Design review of an antibody Fv against an Ahrensia BON domain-containing protein

The target is a BON domain-containing protein from Ahrensia, or possibly one domain of it: MVYKEPEFFGEPAGAAKGYEAKLEAQIAEALAVDGRVDAVDVEVTVTSGGHVILSGYLSQATEVQRCLDIASAVNGVENVQSHISIRVSNIVPE

The starting heavy and light chains, each numbered sequentially, are: VH: QVQLVQSGAEVKKPGASVKVSCKASGFSFTNSKMHWVRQAPGQRLEWMGWILGSSGLTIYDAKFQGRVTITRDTSASTAYMELSSLRSEDTAVYYCARLPILEPERTVWGQGTLVTVSS VL: DIVMTQSPDSLAVSLGERATINCKSSQSLLFSPGVPDPLAWYQQKPGQPPKLLIYWASYRLSGVPDRFSGSGSGTDFTLTISSLQAEDVAVYYCKQDLKGITFGGGTKVEIK

Predicted complex (target, then binder):
């Protein structure tokens, strides 16, 4: 096994970007593993300070609050806001 | 200017409840997650739970689930922690705190509230 | 739950000498390659709330004296006070933020 331990990453701002990226991945995983929502088309953006924007699409309006709650529960999240749109199904009329 | 100001010390009997307030100033309460942490005399700090200022969503540590209730009033920029069914081992200083992992320099602690539970 | 174990429980050090405090986690705190571990060090004096000194294992908060330094990664972390001052008499706690929040048991630092 090759040791690949990285060193400290200089300025706090650079290290903070690493935290933001990992937090995005953790939120995306939390959304993906939750059995009560289908969040495949939800995008997660973490901005400075742990402020989170959820964007993209959900099929059901009732899923929006569940996604916000799931994201809000992740360590490091300070605030979550929704820019999620609701997908309209194409239903063939009779 | 940035501060968390807590309500005063309380003396309670076993079986009672206590509600501690924590008023925020100098930062956006609705953009913040507010934590509650207690410390019994001579003991380590013990995390109890948090509330999200925006939505009011709460998470509690398993040890306190069922006895603790954390709430907030956004118009007053104030968080509250209520602990029920008090026992003598609940004697502690209770702190509210803002503990932002991604902006640690914005960490803020309240002054603490001593709650004494005695017969 | 991640258990944080500090050693020693108490430490007596002469003024101007080095104080070394250890913190060990029951699970690795490695967050991600290239990302610092979410480990913090706090100082607490009697009757006062905790004061943050070190975050992300080794980053010193602005205004904290240079004599305080943090090091380590994974499961083993160290707080070092290179030249103990009278105002450094306090209890020191580590805290992890990887899964929930857990504090260490504390290390009381006194002047010998």
């Amino acid at each position: 096994m090759v040791y690949k331990e990285p060193e400290f990453f200089g300025e706090p701002a650079g290290a903070a970007k690493g935290y933001e990226a990992k937090l995005e991945a953790q939120i995306a995983e939390a959304l993906a593993v939750d059995g009560r929502v289908d969040a495949v088309d939800v995008e997660v953006t973490v901005t400075s300070g742990g402020h989170v924007i959820l964007s993209g699409y959900l099929s059901q309006a009732t899923e929006v609050q569940r996604c916000l709650d799931i994201a809000s529960a992740v360590n490091g999240v300070e605030n979550v806001q929704s820019h999620i749109s609701i997908r309209v199904s194409n239903i063939v009329p009779e | 200017q940035v501060q968390l100001v807590q309500s005063g010390a309380e003396v309670k009997k076993p079986g009672a409840s206590v509600k501690v307030s924590c008023k925020a100033s100098g930062f956006s309460f609705t953009n913040s997650k507010m934590h509650w942490v207690r410390q019994a005399p001579g003991q380590r700090l013990e995390w109890m739970g948090w509330i999200l200022g925006s939505s009011g969503l709460t998470i509690y540590d398993a040890k306190f689930q069922g006895r603790v209730t954390i709430t907030r009033d956004t118009s007053a920029s104030t968080a509250y922690m209520e602990l029920s069914s008090l026992r003598s081992e609940d004697t502690a200083v209770y702190y509210c705190a803002r503990l932002p992992i991604l902006e640690p320099e914005r960490t803020v602690w309240g002054q603490g509230t001593l709650v004494t539970v005695s017969s | 739950d991640i258990v944080m174990t500090q050693s020693p429980d108490s430490l007596a050090v002469s003024l101007g000498e080095r104080a070394t405090i250890n913190c060990k986690s029951s699970q690795s705190l490695l967050f991600s390659p290239g990302v610092p571990d979410p480990l913090a060090w706090y100082q607490q004096k009697p009757g006062q709330p905790p004061k943050l000194l070190i975050y992300w294992a080794s980053y010193r908060l602005s205004g904290v004296p240079d004599r305080f330094s943090g090091s380590g990664s994974g499961t083993d972390f160290t707080l070092t006070i290179s030249s103990l001052q009278a105002e450094d008499v306090a209890v020191y706690y580590c805290k992890q933020d990887l899964k929930g929040i857990t504090f260490g048991g504390g290390t009381k630092v006194e002047i010998k």

All structures and changes in binding here are computed predictions, not measurements.

The first trial makes light Pro36Lys/Asp97Glu in the starting baseline. Pro36 rests against target Ala15 and Tyr19, and the backbones of Pro36 and Asp97 hydrogen-bond to target Tyr19 and Asn75, respectively. After these substitutions, the binder shows a predicted loss in affinity. Both hydrogen bonds survive, so the loss of the proline's packing is a plausible cause.

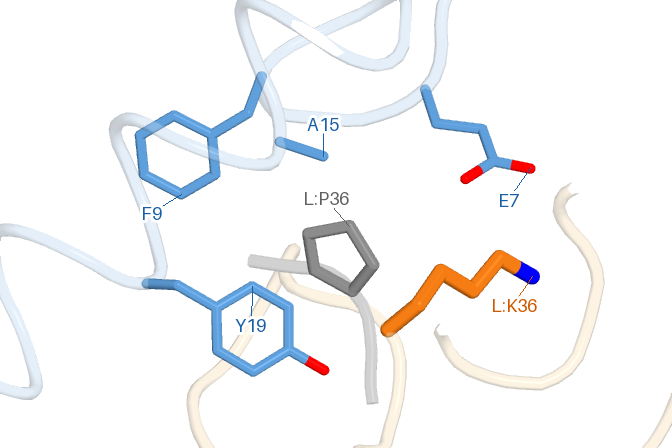
Light Pro36Lys, with the old side chain gray, the new one orange, and target Glu7, Phe9, Ala15 and Tyr19 blue. In every panel, a dashed line is a polar contact in that particular model; the text follows the consensus of the predictions, so the two can differ.

Trial 2, light Pro36Phe/Trp56Val, replaces the same proline and a tryptophan lying across target Pro12, Ala15, Ala16 and Tyr19. All told, this variant is predicted to bind far more weakly. Phe36 keeps the packing but not the hydrogen bond, Val56 makes no lasting contact, and heavy-chain contacts with target Glu78 thin out. Valine is probably too small to cover the tryptophan's patch.

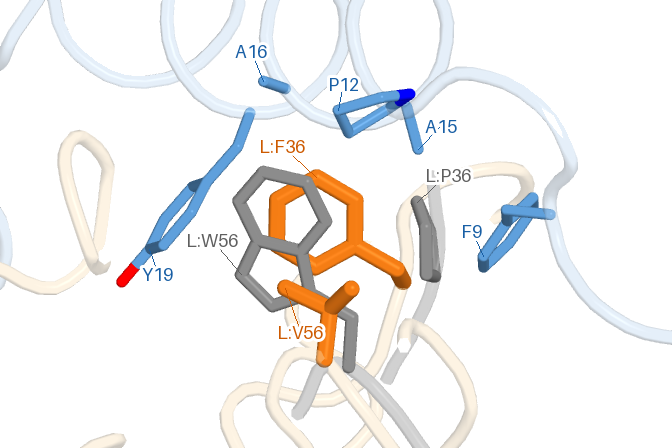
Light Pro36Phe/Trp56Val with target Pro12, Ala15, Ala16 and Tyr19.

Trial 3 is heavy Leu57Gly/light Pro38Lys, at residues touching target Ser72 and Tyr19, respectively. For this pair, predicted binding is lower. Lys38 still meets Tyr19, but Gly57 loses contact, and some packing by heavy Leu52, Ile101 and Leu102 disappears. Reduced packing may be responsible, as may a positive charge in the neighborhood of target Lys22.

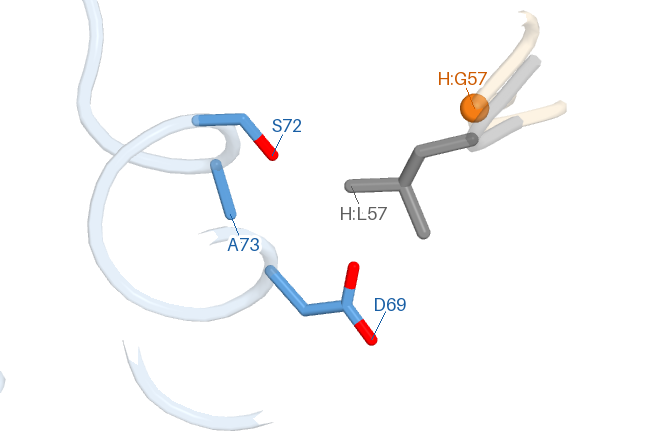
Heavy Leu57Gly with target Asp69, Ser72 and Ala73.

Trial 4 combines heavy Arg106Leu with light Ser32Gly/Lys99Arg. Arg106 has no stable target contact, Ser32 sits against target Lys22, and Lys99 grazes target Asn75. After these substitutions, computed affinity falls far below the baseline. The variant cannot be placed reliably on the target, so contacts offer no explanation.

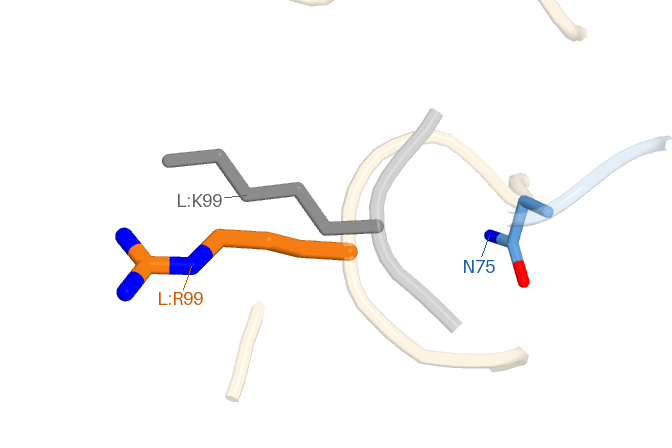
Light Lys99Arg near target Asn75, with the variant overlaid on the baseline's pose.

Trial 5 makes heavy Pro100Thr/light Ser58Glu. The proline leans on target Glu78, while the serine has no consistent partner. Overall, the variant is expected to bind much as the baseline does, and it is not kept. Thr100 retains the Glu78 contact, heavy Leu52 loses its own, and Glu58 only brushes target Glu7, Phe8 and Phe9, apparently adding little.

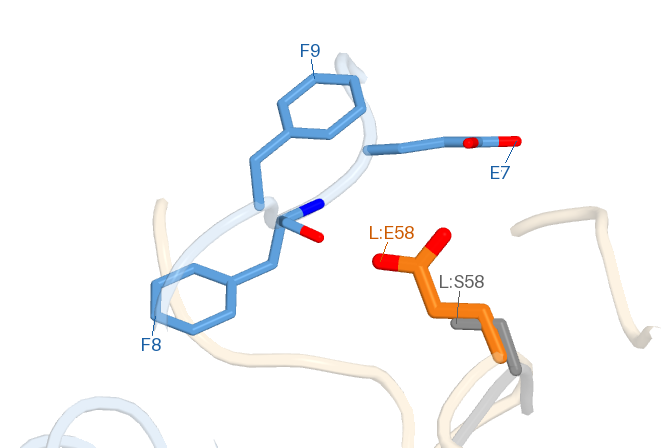
Light Ser58Glu with target Glu7, Phe8 and Phe9.

Trial 6 is light Asp97Thr/Leu98Gly. Asp97 hydrogen-bonds through its backbone to target Asn75, which Leu98 scarcely reaches. For this pair, predicted binding is higher, and the variant becomes the baseline. Both contacts persist, while heavy Leu52 and Leu102 lose some packing, so the contacts do not explain the gain. Removing a charge or freeing the loop may help.

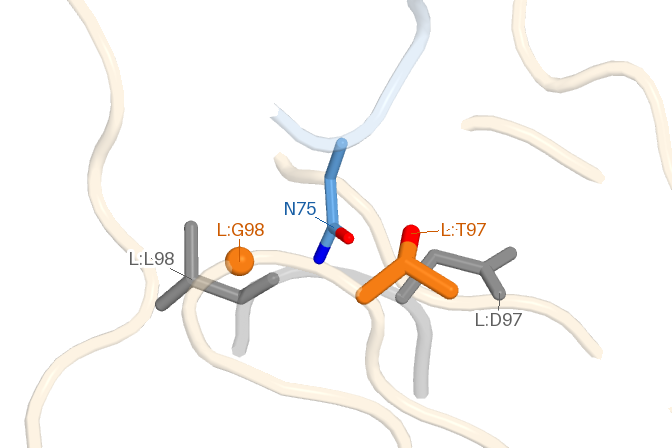
Light Asp97Thr/Leu98Gly beside target Asn75.

Trial 7, heavy Pro100Asn/light Ile101Leu, changes the proline against target Glu78 and an isoleucine at the fringe of target Asn75. After these substitutions, the binder shows a large predicted loss in affinity. Asn100 keeps the Glu78 contact and hydrogen-bonds to the backbone of target Gly49, while Leu101 falls out of reach. Heavy Ser54 loses its bond to target Asn79, and light Tyr59 its contact with target Ala15, which may outweigh extra packing by heavy Leu102.

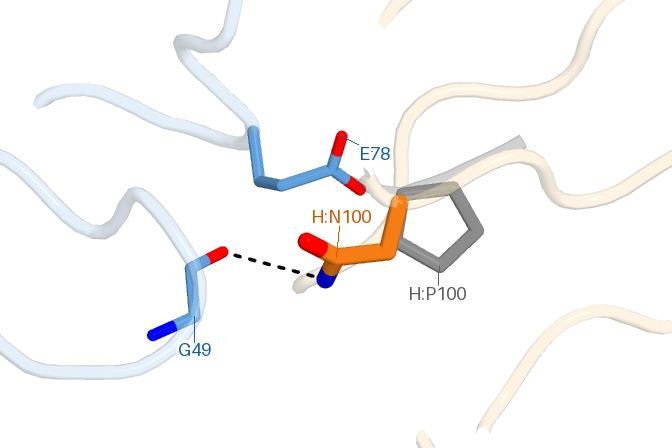
Heavy Pro100Asn with target Gly49 and Glu78.

Trial 8 makes heavy Leu57Glu/light Phe31His. In this baseline, Leu57 lies against target Asp69, and Phe31 against target Tyr19 and Lys22. All told, the variant is modelled to bind more weakly. His31 keeps both contacts. Glu57 gains a hydrogen bond to target Ser72 but sits close to Asp69, making repulsion between the acids a likely cost.

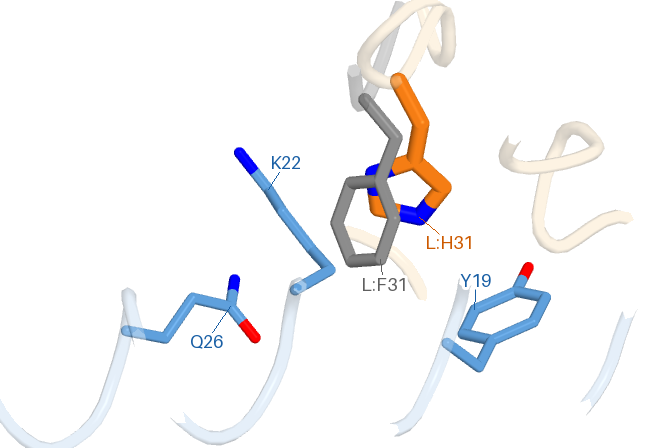
Light Phe31His with target Tyr19, Lys22 and Gln26.

Trial 9 joins heavy Leu52Trp/Pro100Asp to light Gly100Pro. Leu52 skims target Ser72, Glu78 and Asn79, Pro100 touches Glu78, and the Gly100 backbone hydrogen-bonds to target Asn75. For this combination, predicted binding is far lower. No dependable model of the complex emerges. Crowding by tryptophan, an acid beside Glu78 and proline's backbone restriction are all possible causes.

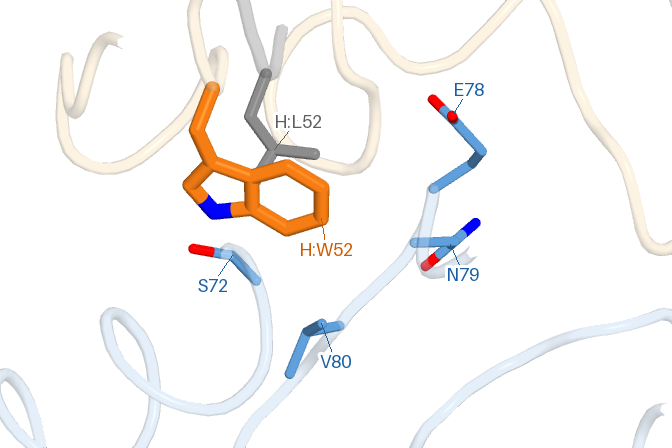
Heavy Leu52Trp with target Ser72, Glu78, Asn79 and Val80.

Trial 10, heavy Leu52Asn/light Pro38Asp, replaces that loosely engaged leucine and a proline now only marginally touching target Tyr19. After these substitutions, the binder gains predicted affinity and becomes the baseline. Asn52 hydrogen-bonds to target Ser72, and Asp38 both packs against and hydrogen-bonds to Tyr19. Short polar side chains seem to suit these hydroxyl groups, though their contributions cannot be separated.

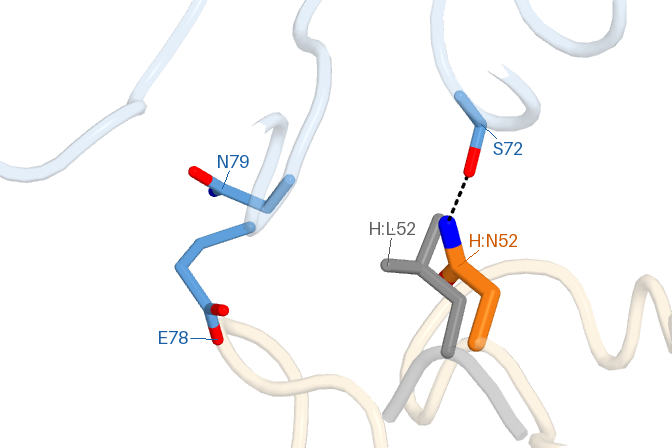
Heavy Leu52Asn with target Ser72, Glu78 and Asn79.

Trial 11 is heavy Leu57Tyr/light Val35Gly. Leu57 contacts target Asp69, and Val35 target Gly18 and Lys22. On balance, the variant is predicted to bind about as well, and the baseline stays. Tyr57 still covers Asp69, while Gly35 merely grazes target Phe9. A new salt bridge from light Asp38 to target Lys22 may offset the valine's lost packing.

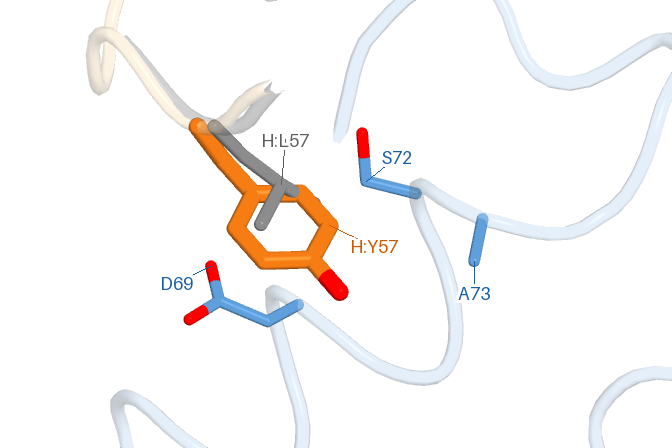
Heavy Leu57Tyr with target Asp69, Ser72 and Ala73.

Trial 12 combines heavy Ser32Pro with light Asp38Glu/Gly98Arg. Asp38 bonds to target Tyr19, whereas Ser32 only brushes target Glu78, and Gly98 target Lys22 and Asn75. For this set, computed binding is lower. Glu38 keeps the bond and adds a salt bridge to Lys22, while Pro32 and Arg98 remain peripheral. Heavy Asn31 loses its hydrogen bond to target Asn79, perhaps because the adjacent proline distorts its loop.

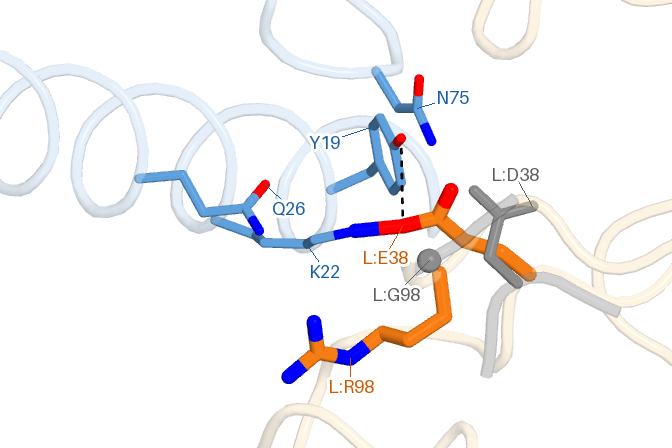
Light Asp38Glu/Gly98Arg with target Tyr19, Lys22, Gln26 and Asn75.

Trial 13 makes heavy Lys33Arg/light Phe31Ser. Lys33 hydrogen-bonds to the backbone of target Ser72, Val74 and Val77, and Phe31 now rests on target Lys22 and Gln26. After these substitutions, expected affinity drops steeply. Arg33 keeps those bonds and adds one from its backbone to target Glu78, and Ser31 bonds to Lys22. However, heavy Asn52 and light Gly100 lose their hydrogen bonds. The bulkier arginine may displace its neighbors, and the missing aromatic ring may also matter.

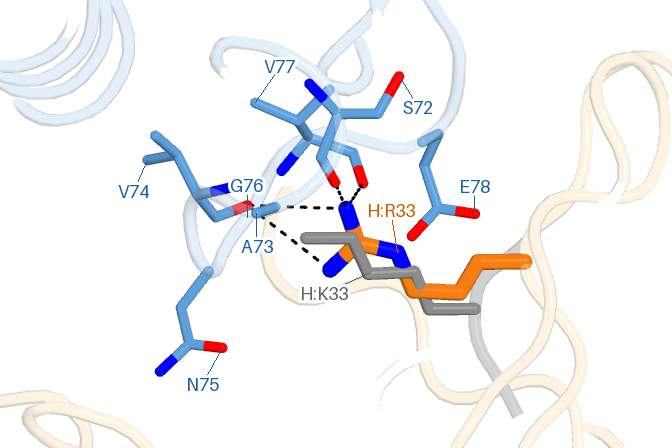
Heavy Lys33Arg with target Ser72, Val74, Val77 and Glu78.

Trial 14 is heavy Ile101His/light Tyr59His. Ile101 lies against target Tyr19 and Gly76, and Tyr59 against target Pro12 and Ala15. All told, the variant is predicted to bind much more weakly. His101 touches target Asn75 and bonds to the Gly76 backbone but leaves Tyr19, His59 hardly reaches its partners, and light Gly100 loses its bond to Asn75. The new polar contact probably cannot replace the hydrophobic packing.

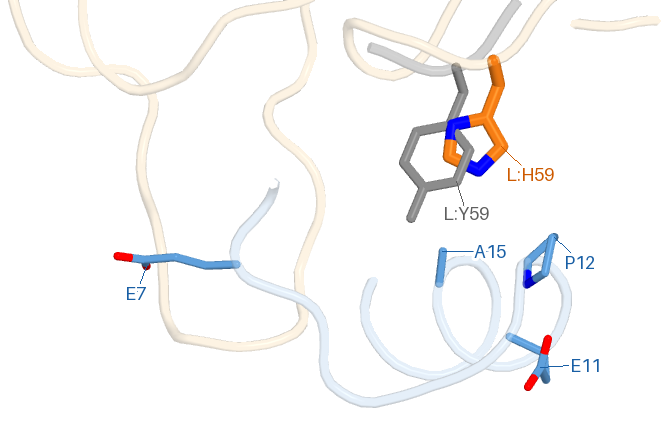
Light Tyr59His with target Glu7, Glu11, Pro12 and Ala15.

Trial 15 joins heavy Asn31Glu/Leu102Met to light Tyr55Phe. Asn31 hydrogen-bonds to target Asn79, Leu102 sits among target Ala16, Tyr19, Glu20 and Gly49, and the framework residue Tyr55 skims target Pro12. For this set, predicted binding is higher, and the substitutions are kept. Glu31 bonds to Asn79 through its backbone, Met102 also reaches target Leu23 and Gly50, and Phe55 settles against Pro12. Light Asp38 gains a salt bridge to target Lys22, and light Trp56 contacts Tyr19. Flexible methionine and less polar phenylalanine may fit more closely, but neither is tested alone.

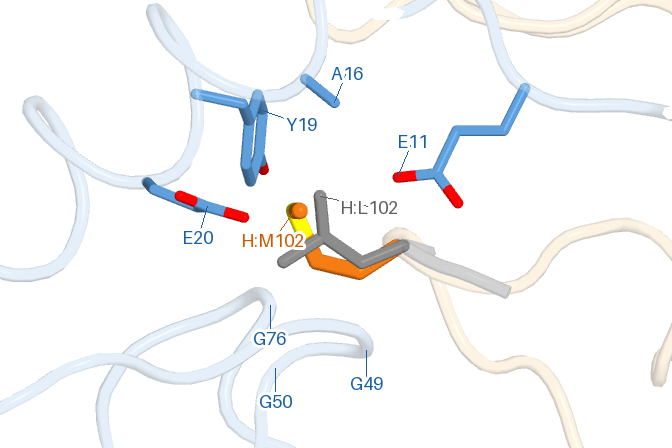
Heavy Leu102Met with target Ala16, Tyr19, Glu20, Gly49 and Gly50.

This variant is the best overall, with a confidently modelled interface and far stronger predicted binding than the start. It carries heavy Asn31Glu/Leu52Asn/Leu102Met and light Pro38Asp/Tyr55Phe/Asp97Thr/Leu98Gly: VH: QVQLVQSGAEVKKPGASVKVSCKASGFSFTESKMHWVRQAPGQRLEWMGWINGSSGLTIYDAKFQGRVTITRDTSASTAYMELSSLRSEDTAVYYCARLPIMEPERTVWGQGTLVTVSS VL: DIVMTQSPDSLAVSLGERATINCKSSQSLLFSPGVPDDLAWYQQKPGQPPKLLIFWASYRLSGVPDRFSGSGSGTDFTLTISSLQAEDVAVYYCKQTGKGITFGGGTKVEIK

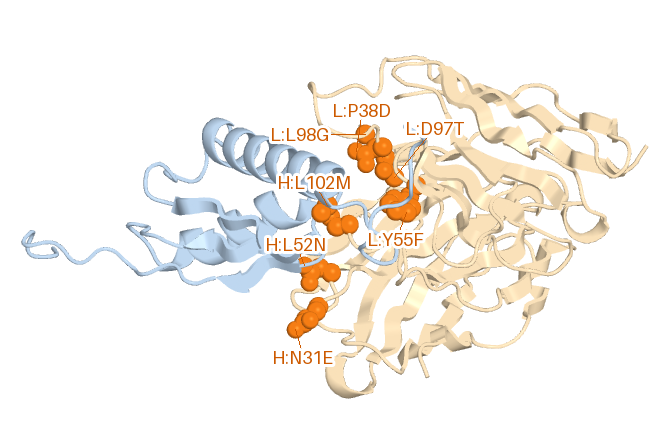
The final complex, with the target pale blue, the binder pale orange and side chains changed from the start as orange spheres.

The predictions favor hydrophobic and aromatic cover from target Pro12 through the helix bearing Tyr19, supplied by heavy Ile101 and Met102 and light Phe31, Pro36, Phe55, Trp56 and Tyr59. A short acid at light 38 complements target Tyr19 and Lys22. Along target Ser72 to Asn79, they favor mostly polar partners: the side chains of heavy Lys33 and Asn52, a salt bridge from heavy Arg98 to target Glu78, and the backbones of heavy Glu31 and light Thr97 and Gly100, with heavy Trp50 packed alongside.

Because substitutions always come in groups, single-position preferences remain inferences. Within that limit, the predictions disfavor shrinking the light-chain aromatics, lysine at light 38, acids at heavy 57 or 100 facing target Asp69 or Glu78, and extra bulk at heavy 33 or 52. They favor new hydrogen bonds where the surrounding packing and bonds largely survive.